A site that mixes exposed hydrophobic side chains with charged ones poses a chemical problem: a binder must cover the greasy patches without stranding a charge away from water or pressing like charges together. The target here, a peptidase from Campylobacterales, presents such a surface across several strands and their adjoining loops. The binder is a nanobody (VHH).

Target sequence: MNENIITLEYVDVFDNDKQKNISFSKDLVNHNCIKSLFALLVDGESMQPLIKDKSVVIADLSKKQLEDDSIYIIYFENKMWIKKAKFSNDEFNFISINDNFKHLVYKQKDVHVVAKVVLTFTKL

Starting nanobody: QLQLVESGGGLVQAGGSMRLSCAASGSISGVLIGWHRQAPGKQRELVAAISGDGTSSDDSVKGRFTISRDNTKNTVYLQMNSLKVEDTAVYYCARSDPSVSGKLYWGQGTQVTVSS

Predicted structure:
């Protein structure tokens, strides 16, 4: 029964950096990416506005080919960010929608794409 | 407060191999760890990343560099094969701090010098 379940580890910074697990059905992801998935707990404004505070995101380290409107973890200026990729004028740019962080536009060539966000889990 | 310490760098001839180690002061379970490098006059760049069993590497090093881990030693490795002079850099391991602005927290770095 547990062979259709993925379990990923993450660090819960709101619970003394305790290691936690999140488990979900393999049916929620493409089976050929399972070995490249990781989980990350979002902490407020530092993880940017498309995903609510205290959500857990699941990202795929193997997915670097950009798709319009998809969400990526990127590296820029010694920080990791969650940004939306937008295709226009034959190129990709990365945007944020959080009013508190200004609309910064980064070109694909200026960032390092780390992973594609494929799932988010949010408590209500 | 997971501390990271790099080791294994040094001088190597082009075409050679080297393995870097990134020893953590505690468990690396659930931690995204990356190897970065900074060549003279260049900005620091992500070379490879690992979380759990998931790995990724930059196109500039694909097929030559492999990132791996040993959870019993709380250590992340970068195996570098077929080294080129262009791979000369200070290599850093880093983790993200998921609690604050996505900041990366760095080890001290280890110099890799590839001679022709």
């Amino acid at each position: 029964m547990n062979e259709n379940i993925i379990t990923l580890e993450y660090v819960d910074v709101f619970d003394n950096d305790k290691q936690k697990n999140i488990s979900f059905s393999k049916d929620l992801v493409n089976h050929n990416c399972i070995k490249s998935l990781f989980a990350l707990l979002v902490d407020g404004e530092s993880m940017q506005p498309l995903i609510k505070d205290k959500s857990v995101v699941i990202a795929d380290l193997s997915k670097k080919q950009l798709e319009d409107d998809s969400i990526y973890i990127i590296y820029f200026e010694n920080k990791m960010w969650i940004k939306k990729a937008k295709f226009s004028n034959d190129e990709f740019n990365f945007i944020s929608i959080n009013d508190n962080f200004k609309h910064l536009v980064y070109k694909q060539k200026d960032v390092h794409v780390v992973a594609k966000v494929v799932l988010t889990f949010t408590k209500l | 407060q997971l501390q990271l310490v790099e080791s294994g760098g040094g001088l190597v001839q082009a075409g050679g191999s080297m393995r870097l180690s990134c020893a953590a002061s505690g468990s690396i379970s659930g931690v995204l760890i990356g190897w970065h490098r900074q060549a003279p006059g260049k900005q620091r760049e992500l070379v490879a990343a690992i979380s759990g069993d998931g790995t990724s590497s930059d196109d500039s090093v694909k097929g030559r560099f492999t990132i791996s881990r040993d959870n019993t030693k709380n250590t992340v490795y970068l195996q570098m094969n077929s080294l080129k002079v262009e791979d000369t850099a200070v290599y850093y391991c880093a983790r993200s701090d998921p609690s604050v602005s996505g900041k990366l927290y760095w080890g001290q770095g280890t110099q890799v010098t590839v001679s022709s």

Every structure here is computed, and each verdict rests on a prediction of interface quality, not on a measured affinity. Residues are numbered sequentially along each chain, not by an antibody scheme. All swaps are in the binder, and each variant is compared with the parent sequence, the best design up to that point.

## Variant 1: V31G and G54E

In CDR1, V31 grazes target V11, while G54 in CDR2 lies lightly against target K35, S36 and L61. With both swapped, the variant ranks worse. It has no reliable pose, so contacts cannot tell us which swap is responsible.

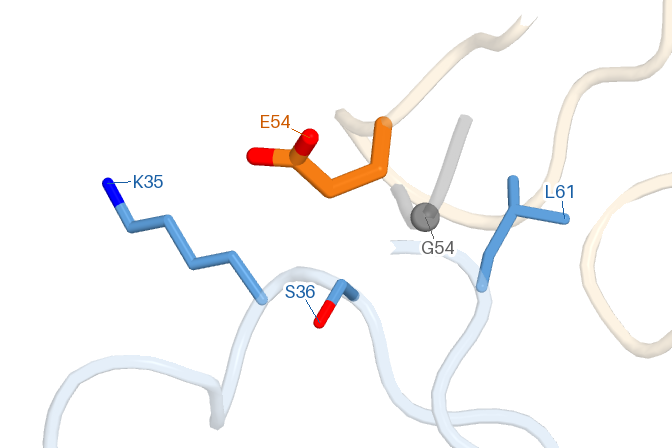
G54E beside target K35, S36 and L61, with the old residue in gray, the new one in orange and target residues in blue. Each close-up shows one of several predicted models, with close polar atoms joined by dashes; the discussion ignores those that don't recur across predictions.

## Variant 2: S96D and S101D

Two CDR3 serines become aspartates: S96, which rests on target M80, and S101, which brushes target K79 and M80. The pair is predicted to diminish binding sharply, and the nanobody cannot be placed with confidence. A carboxylate beside methionine may be costly to strip of water, though neither swap is tested alone.

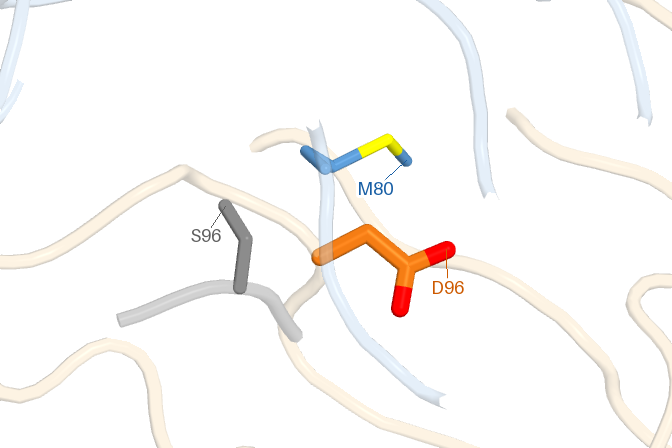
S96D beside target M80.

## Variant 3: G54D and S99Y

Aspartate replaces the glycine skimming target K35, S36 and L61, and tyrosine replaces a CDR3 serine lying against target V13 and D43. This variant ranks far worse. No dependable pose emerges, and the added charge, the added bulk or both could be at fault.

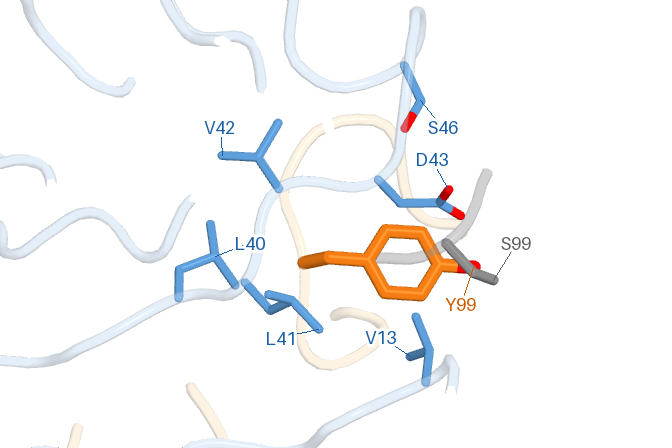
S99Y, overlaid on the parent pose, near target V13, L41 and D43.

## Variant 4: G30R

G30 in CDR1 hydrogen-bonds through its backbone to target E9. Arginine here is predicted to diminish binding, and the pose becomes uncertain. Although its charge complements glutamate, a long side chain may not fit where the backbone approaches so closely.

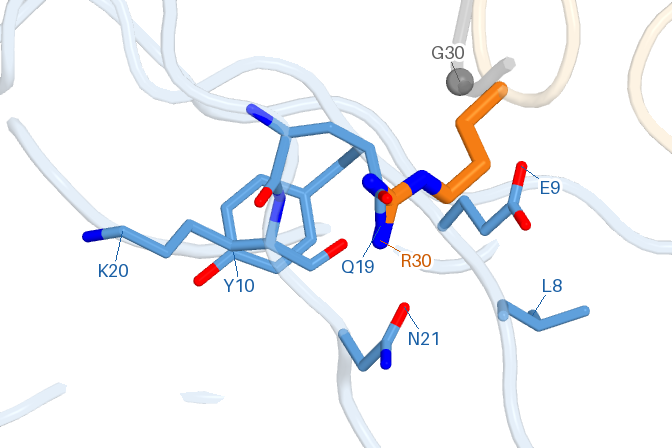
G30R, overlaid on the parent pose, near target E9, Y10 and Q19.

## Variant 5: G30V

The same glycine, with its backbone bond to target E9, now becomes valine. The ranking hardly moves. V30 nestles against target E9, V11 and Q19, and this compact packing may roughly repay the loss of the hydrogen bond. The swap is not kept.

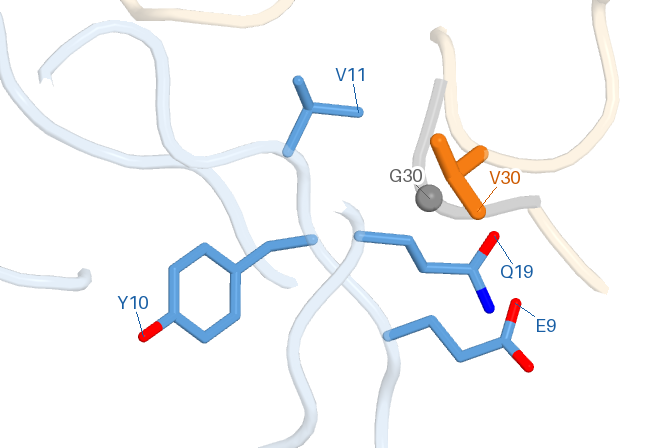
G30V with target E9, Y10, V11 and Q19.

## Variant 6: G30E

Glutamate takes the place of G30, the backbone partner of target E9. The modelled interface deteriorates. E30 lies against E9 without the original hydrogen bond, and binder D53 gains contact with target K35. Side-chain length and repulsion between the two acids are both plausible costs.

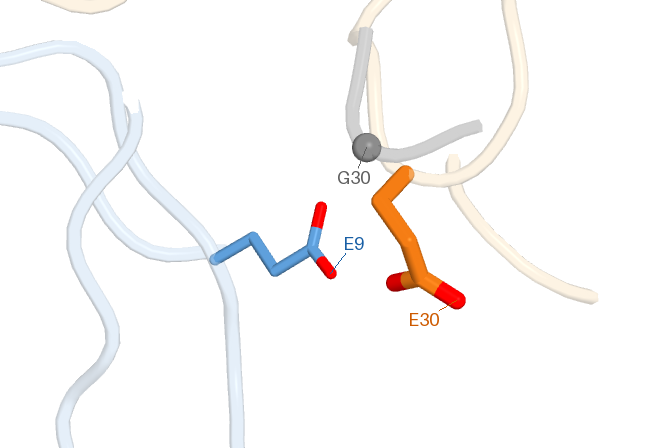
G30E beside target E9, with the parent overlaid on the new pose.

## Variant 7: S57T

S57 in CDR2 only just reaches target K64, and threonine adds a methyl group while retaining the hydroxyl. Predicted binding is essentially unchanged. T57 makes a backbone hydrogen bond to K64, perhaps worth little because water competes for the lysine. The parent sequence keeps serine.

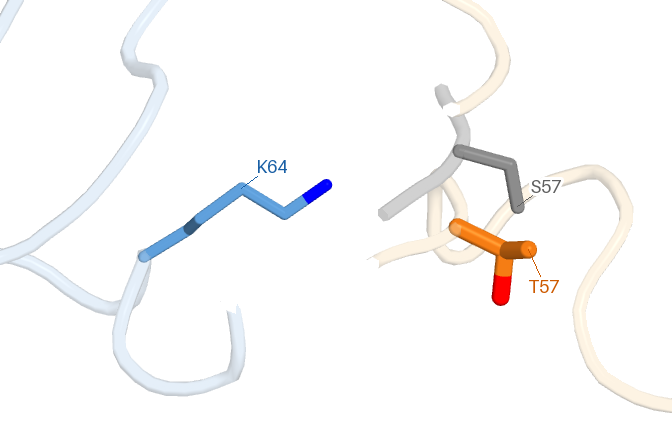
S57T beside target K64.

## Variant 8: G30L and K103I

Leucine replaces the glycine bonded to target E9, and isoleucine replaces CDR3 K103, which skims target N78 and K79. The combination ranks worse. L30 leans on E9 without the hydrogen bond, and I103 finds no lasting partner. This fits a dislike of longer side chains at binder position 30, but K103I may contribute.

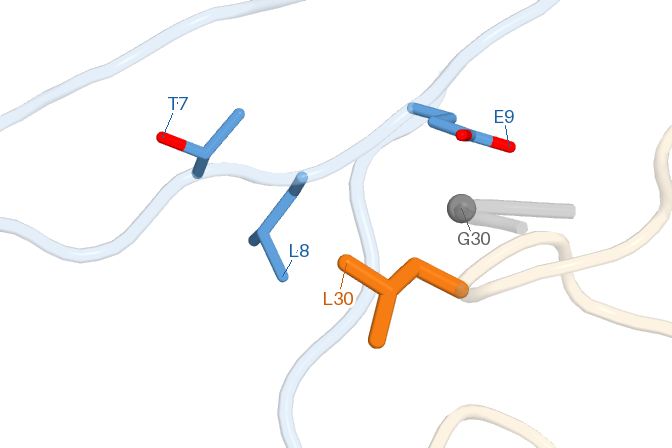
G30L near target T7, L8 and E9, with the parent overlaid on the new pose.

## Variant 9: G54A

G54, in glancing contact with target K35, S36 and L61, receives a methyl group. The modelled interface improves. A54 settles against target S36 and L61, probably filling a small gap without the charge or bulk of the acids tried earlier. G54A enters the parent sequence.

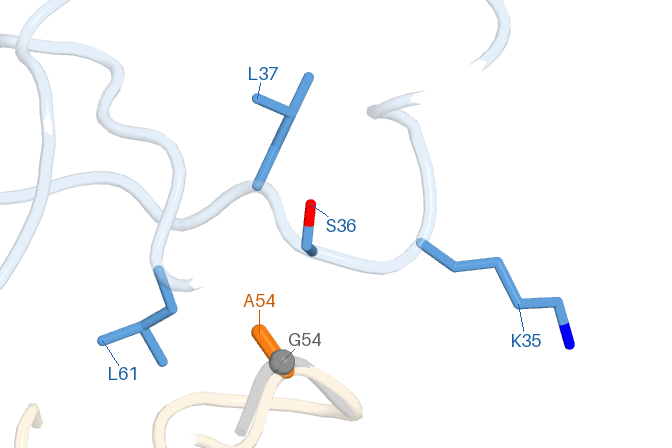
G54A with target K35, S36, L37 and L61.

## Variant 10: P98R

In the current parent, CDR3 P98 makes only faint contact with target L40, L41 and M80. Swapping it for arginine is predicted to boost binding. R98 lies against target V13, suggesting that its long aliphatic stem reaches surface the proline misses in this parent. Target D17 also offers an opposite charge nearby. P98R is carried forward with G54A.

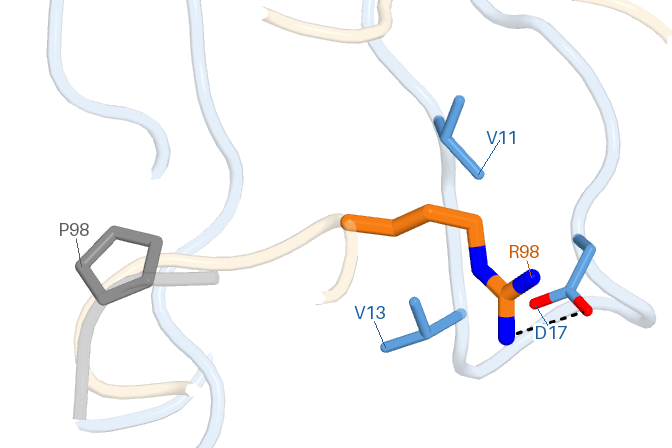
P98R near target V11, V13 and D17, with the parent overlaid on the new pose.

## Variant 11: L104F

L104 in CDR3 sits against target Y75, N78 and K79, and its backbone pairs with that of N78. With phenylalanine, the design ranks worse. The ring adds contact with target M80, but the bond to N78 disappears, as do binder G102's backbone bond to M80 and binder V100's contact with target I82. The larger side chain probably pushes the loop out of position.

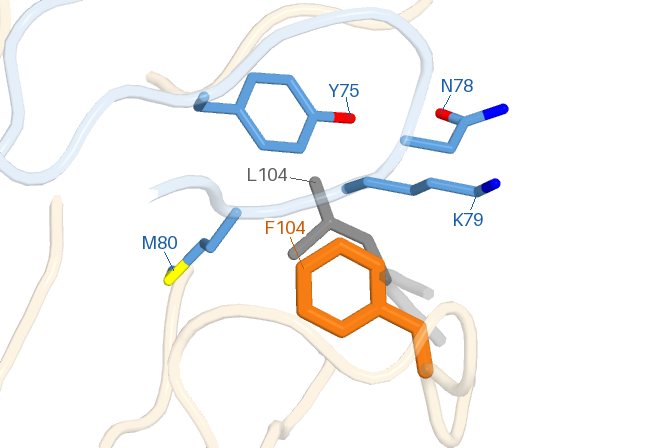
L104F with target Y75, N78, K79 and M80.

## Variant 12: S51V and S96G

S51 in CDR2 rests on target F38, and S96 on target M80. When they become valine and glycine, the modelled interface deteriorates. V51 still meets F38, G96 has no stable contact, and binder G30 loses its bond to target E9. Valine may crowd F38, though the two effects cannot be separated here.

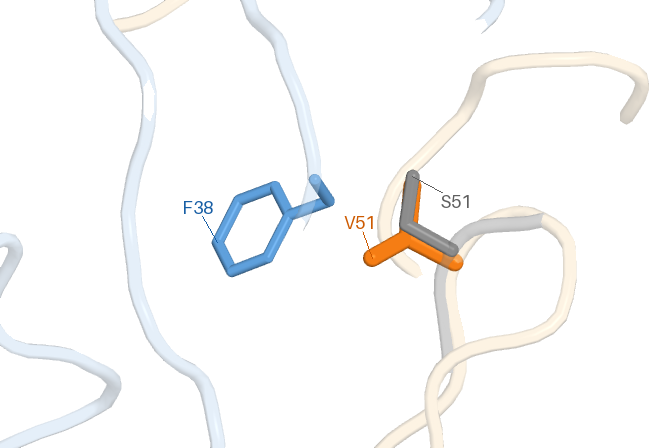
S51V beside target F38.

## Variant 13: S29R and S96G

S96G again removes the side chain resting on target M80, this time alongside arginine at CDR1 S29, which in this parent grazes target E9, V11 and Q19. The variant ranks better.

R29 lies along E9 and forms a salt bridge with it, while G96 only brushes M80. Binder G30 trades its bond to E9 for a backbone pairing with target V11, binder E45 meets target H112, and binder R95 forms a salt bridge with target D17. Hydrogen bonds from binder S56 to target L61 and binder G102 to target M80 are lost. The new charge pairs plausibly outweigh these losses, but neither swap earns sole credit. Both join the parent sequence.

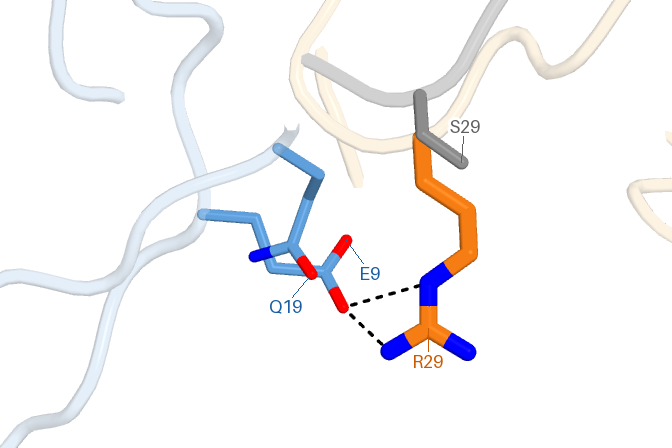
S29R with target E9 and Q19.

## Variant 14: S51F

The small serine against target F38 becomes phenylalanine. This swap is predicted to diminish binding. F51 reaches target F38 and L40, but binder L32 moves from F38 to target Y75 and V114. Binder R44 gains a backbone bond to target H112, while R29 loses its packing on target E9 and G30 its pairing with target V11. The ring appears to take L32's place and displace CDR1.

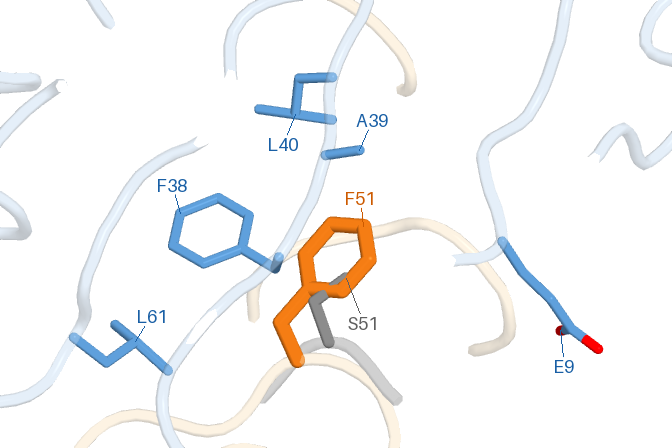
S51F among target E9, F38, L40 and L61.

## Variant 15: R29I and S99Y

Isoleucine replaces the arginine bridged to target E9, and tyrosine replaces S99, which now has no consistent target partner. The modelled interface deteriorates. I29 touches target E9 and Q19, Y99 covers target V13, L41 and D43, and other CDR3 residues gain packing. However, the E9 salt bridge is gone, along with binder G30's bond to target V11 and binder R95's bridge to target D17. The extra packing seems a poor exchange for these polar links.

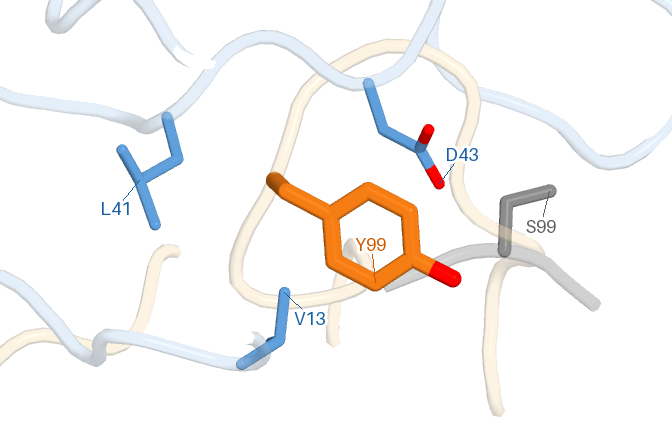
S99Y near target V13, L41 and D43, with the parent overlaid on the new pose.

## Variant 16: S51F and K103R

Phenylalanine at S51, next to target F38, is paired with arginine at K103, on the fringe of target N78 and K79. The result ranks worse. R103 is as loosely engaged as the lysine, while F51 meets F38 and L40 with the same rearrangement as in variant 14. That repetition points to S51F as the likely cause.

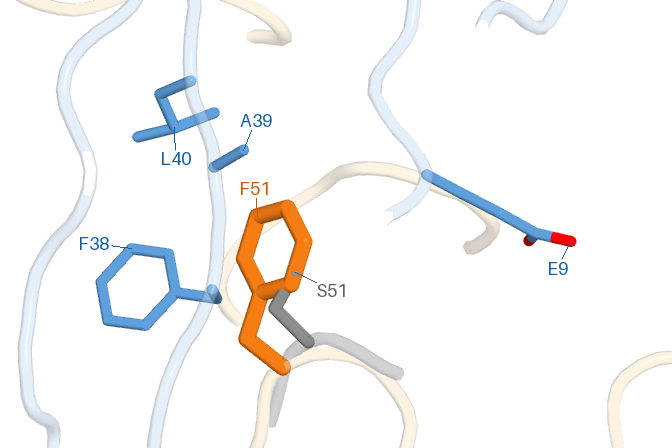
S51F with target E9, F38, A39 and L40.

## Variant 17: S51F and S101N

S51, against target F38, again becomes phenylalanine, and S101, currently without a stable contact, becomes asparagine. Together they are predicted to diminish binding. N101 hydrogen-bonds to the backbones of target D43 and M80. Yet F51 again occupies F38 and L40, binder L32 shifts, G30 loses target V11, and R29 loses both its packing and its salt bridge with target E9. The CDR3 gains apparently cannot offset the disturbance of CDR1.

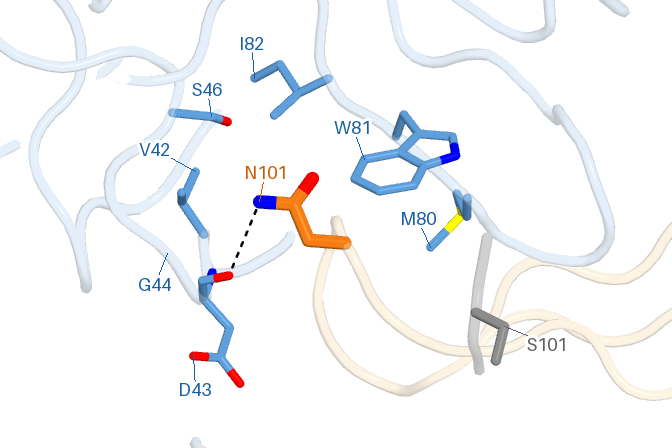
S101N near target D43, M80, W81 and I82, with the parent overlaid on the new pose.

## Variant 18: S101N

Here the unengaged S101 becomes asparagine on its own. The variant ranks about level with the parent sequence. N101 touches and hydrogen-bonds to target D43, while binder G30 loses its pairing with target V11, so gain and loss may cancel. The swap is not adopted.

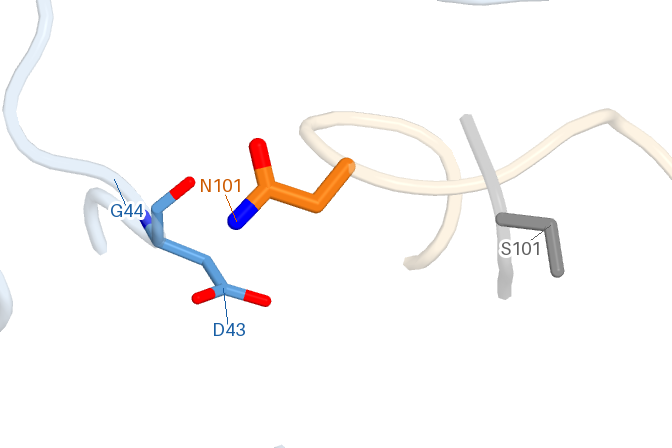
S101N beside target D43 and G44, with the parent overlaid on the new pose.

## Variant 19: S99Y and K103R

Tyrosine replaces S99, which lacks a regular partner, and arginine replaces K103, which grazes target N78 and K79. The modelled interface deteriorates. Y99 again covers target V13, L41 and D43, and R103 stays peripheral. Despite some gains elsewhere, binder G30, E45 and R95 lose their links to target V11, H112 and D17, respectively. The overlap with variant 15 suggests that tyrosine shifts the pose, although it is never tested alone.

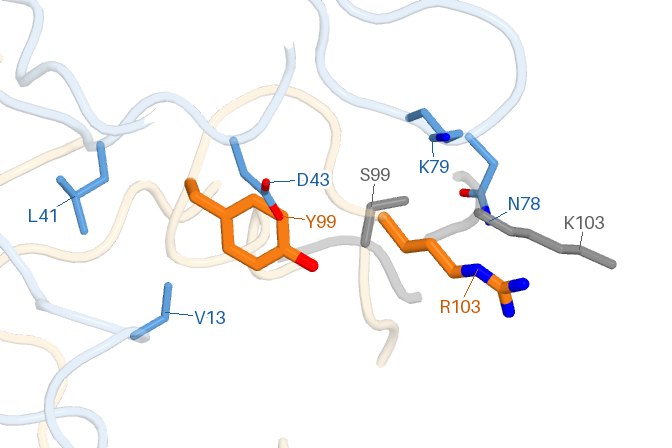
S99Y and K103R with target V13, L41, D43, N78 and K79, with the parent overlaid on the new pose.

## What this target wants

The best design is variant 13, which carries S29R, G54A, S96G and P98R. It ranks far better than the starting nanobody, and its interface is predicted with confidence.

Final sequence: QLQLVESGGGLVQAGGSMRLSCAASGSIRGVLIGWHRQAPGKQRELVAAISGDATSSDDSVKGRFTISRDNTKNTVYLQMNSLKVEDTAVYYCARGDRSVSGKLYWGQGTQVTVSS

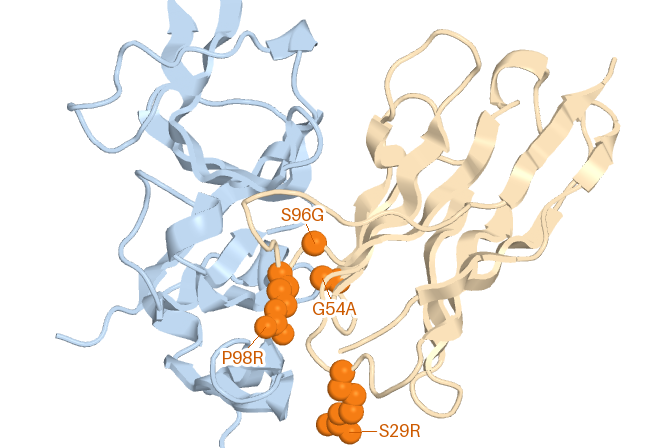
The whole final complex, with the target in pale blue, the binder in pale orange and side chains that differ from the start as orange spheres.

The predictions favor arginines that can reach the target's acids: binder R29 pairs with target E9, and in the final model both R95 and R98 pair with target D17, with R98 also covering target V13. Packing carries much of the remaining interface. Binder L32 and S51 share target F38, while A54 and S56 meet target L61. Binder H36, L104 and W106 gather around target Y75, and framework E45 rests on target H112. Backbone hydrogen bonds link binder G30, S57 and L104 to target V11, K64 and N78, respectively.

Where the fit is close, the models prefer modest side chains on the binder: glycine at 30, with valine tolerated, serine at 51, alanine at 54, and leucine over phenylalanine at 104. They disfavor long side chains at 30 and an aromatic ring at 51. On the weaker evidence of paired swaps, they also disfavor tyrosine at 99 and acids at 54, 96 and 101. Added bulk is expected to bring little benefit on this surface if it displaces the salt bridges and backbone bonds around it.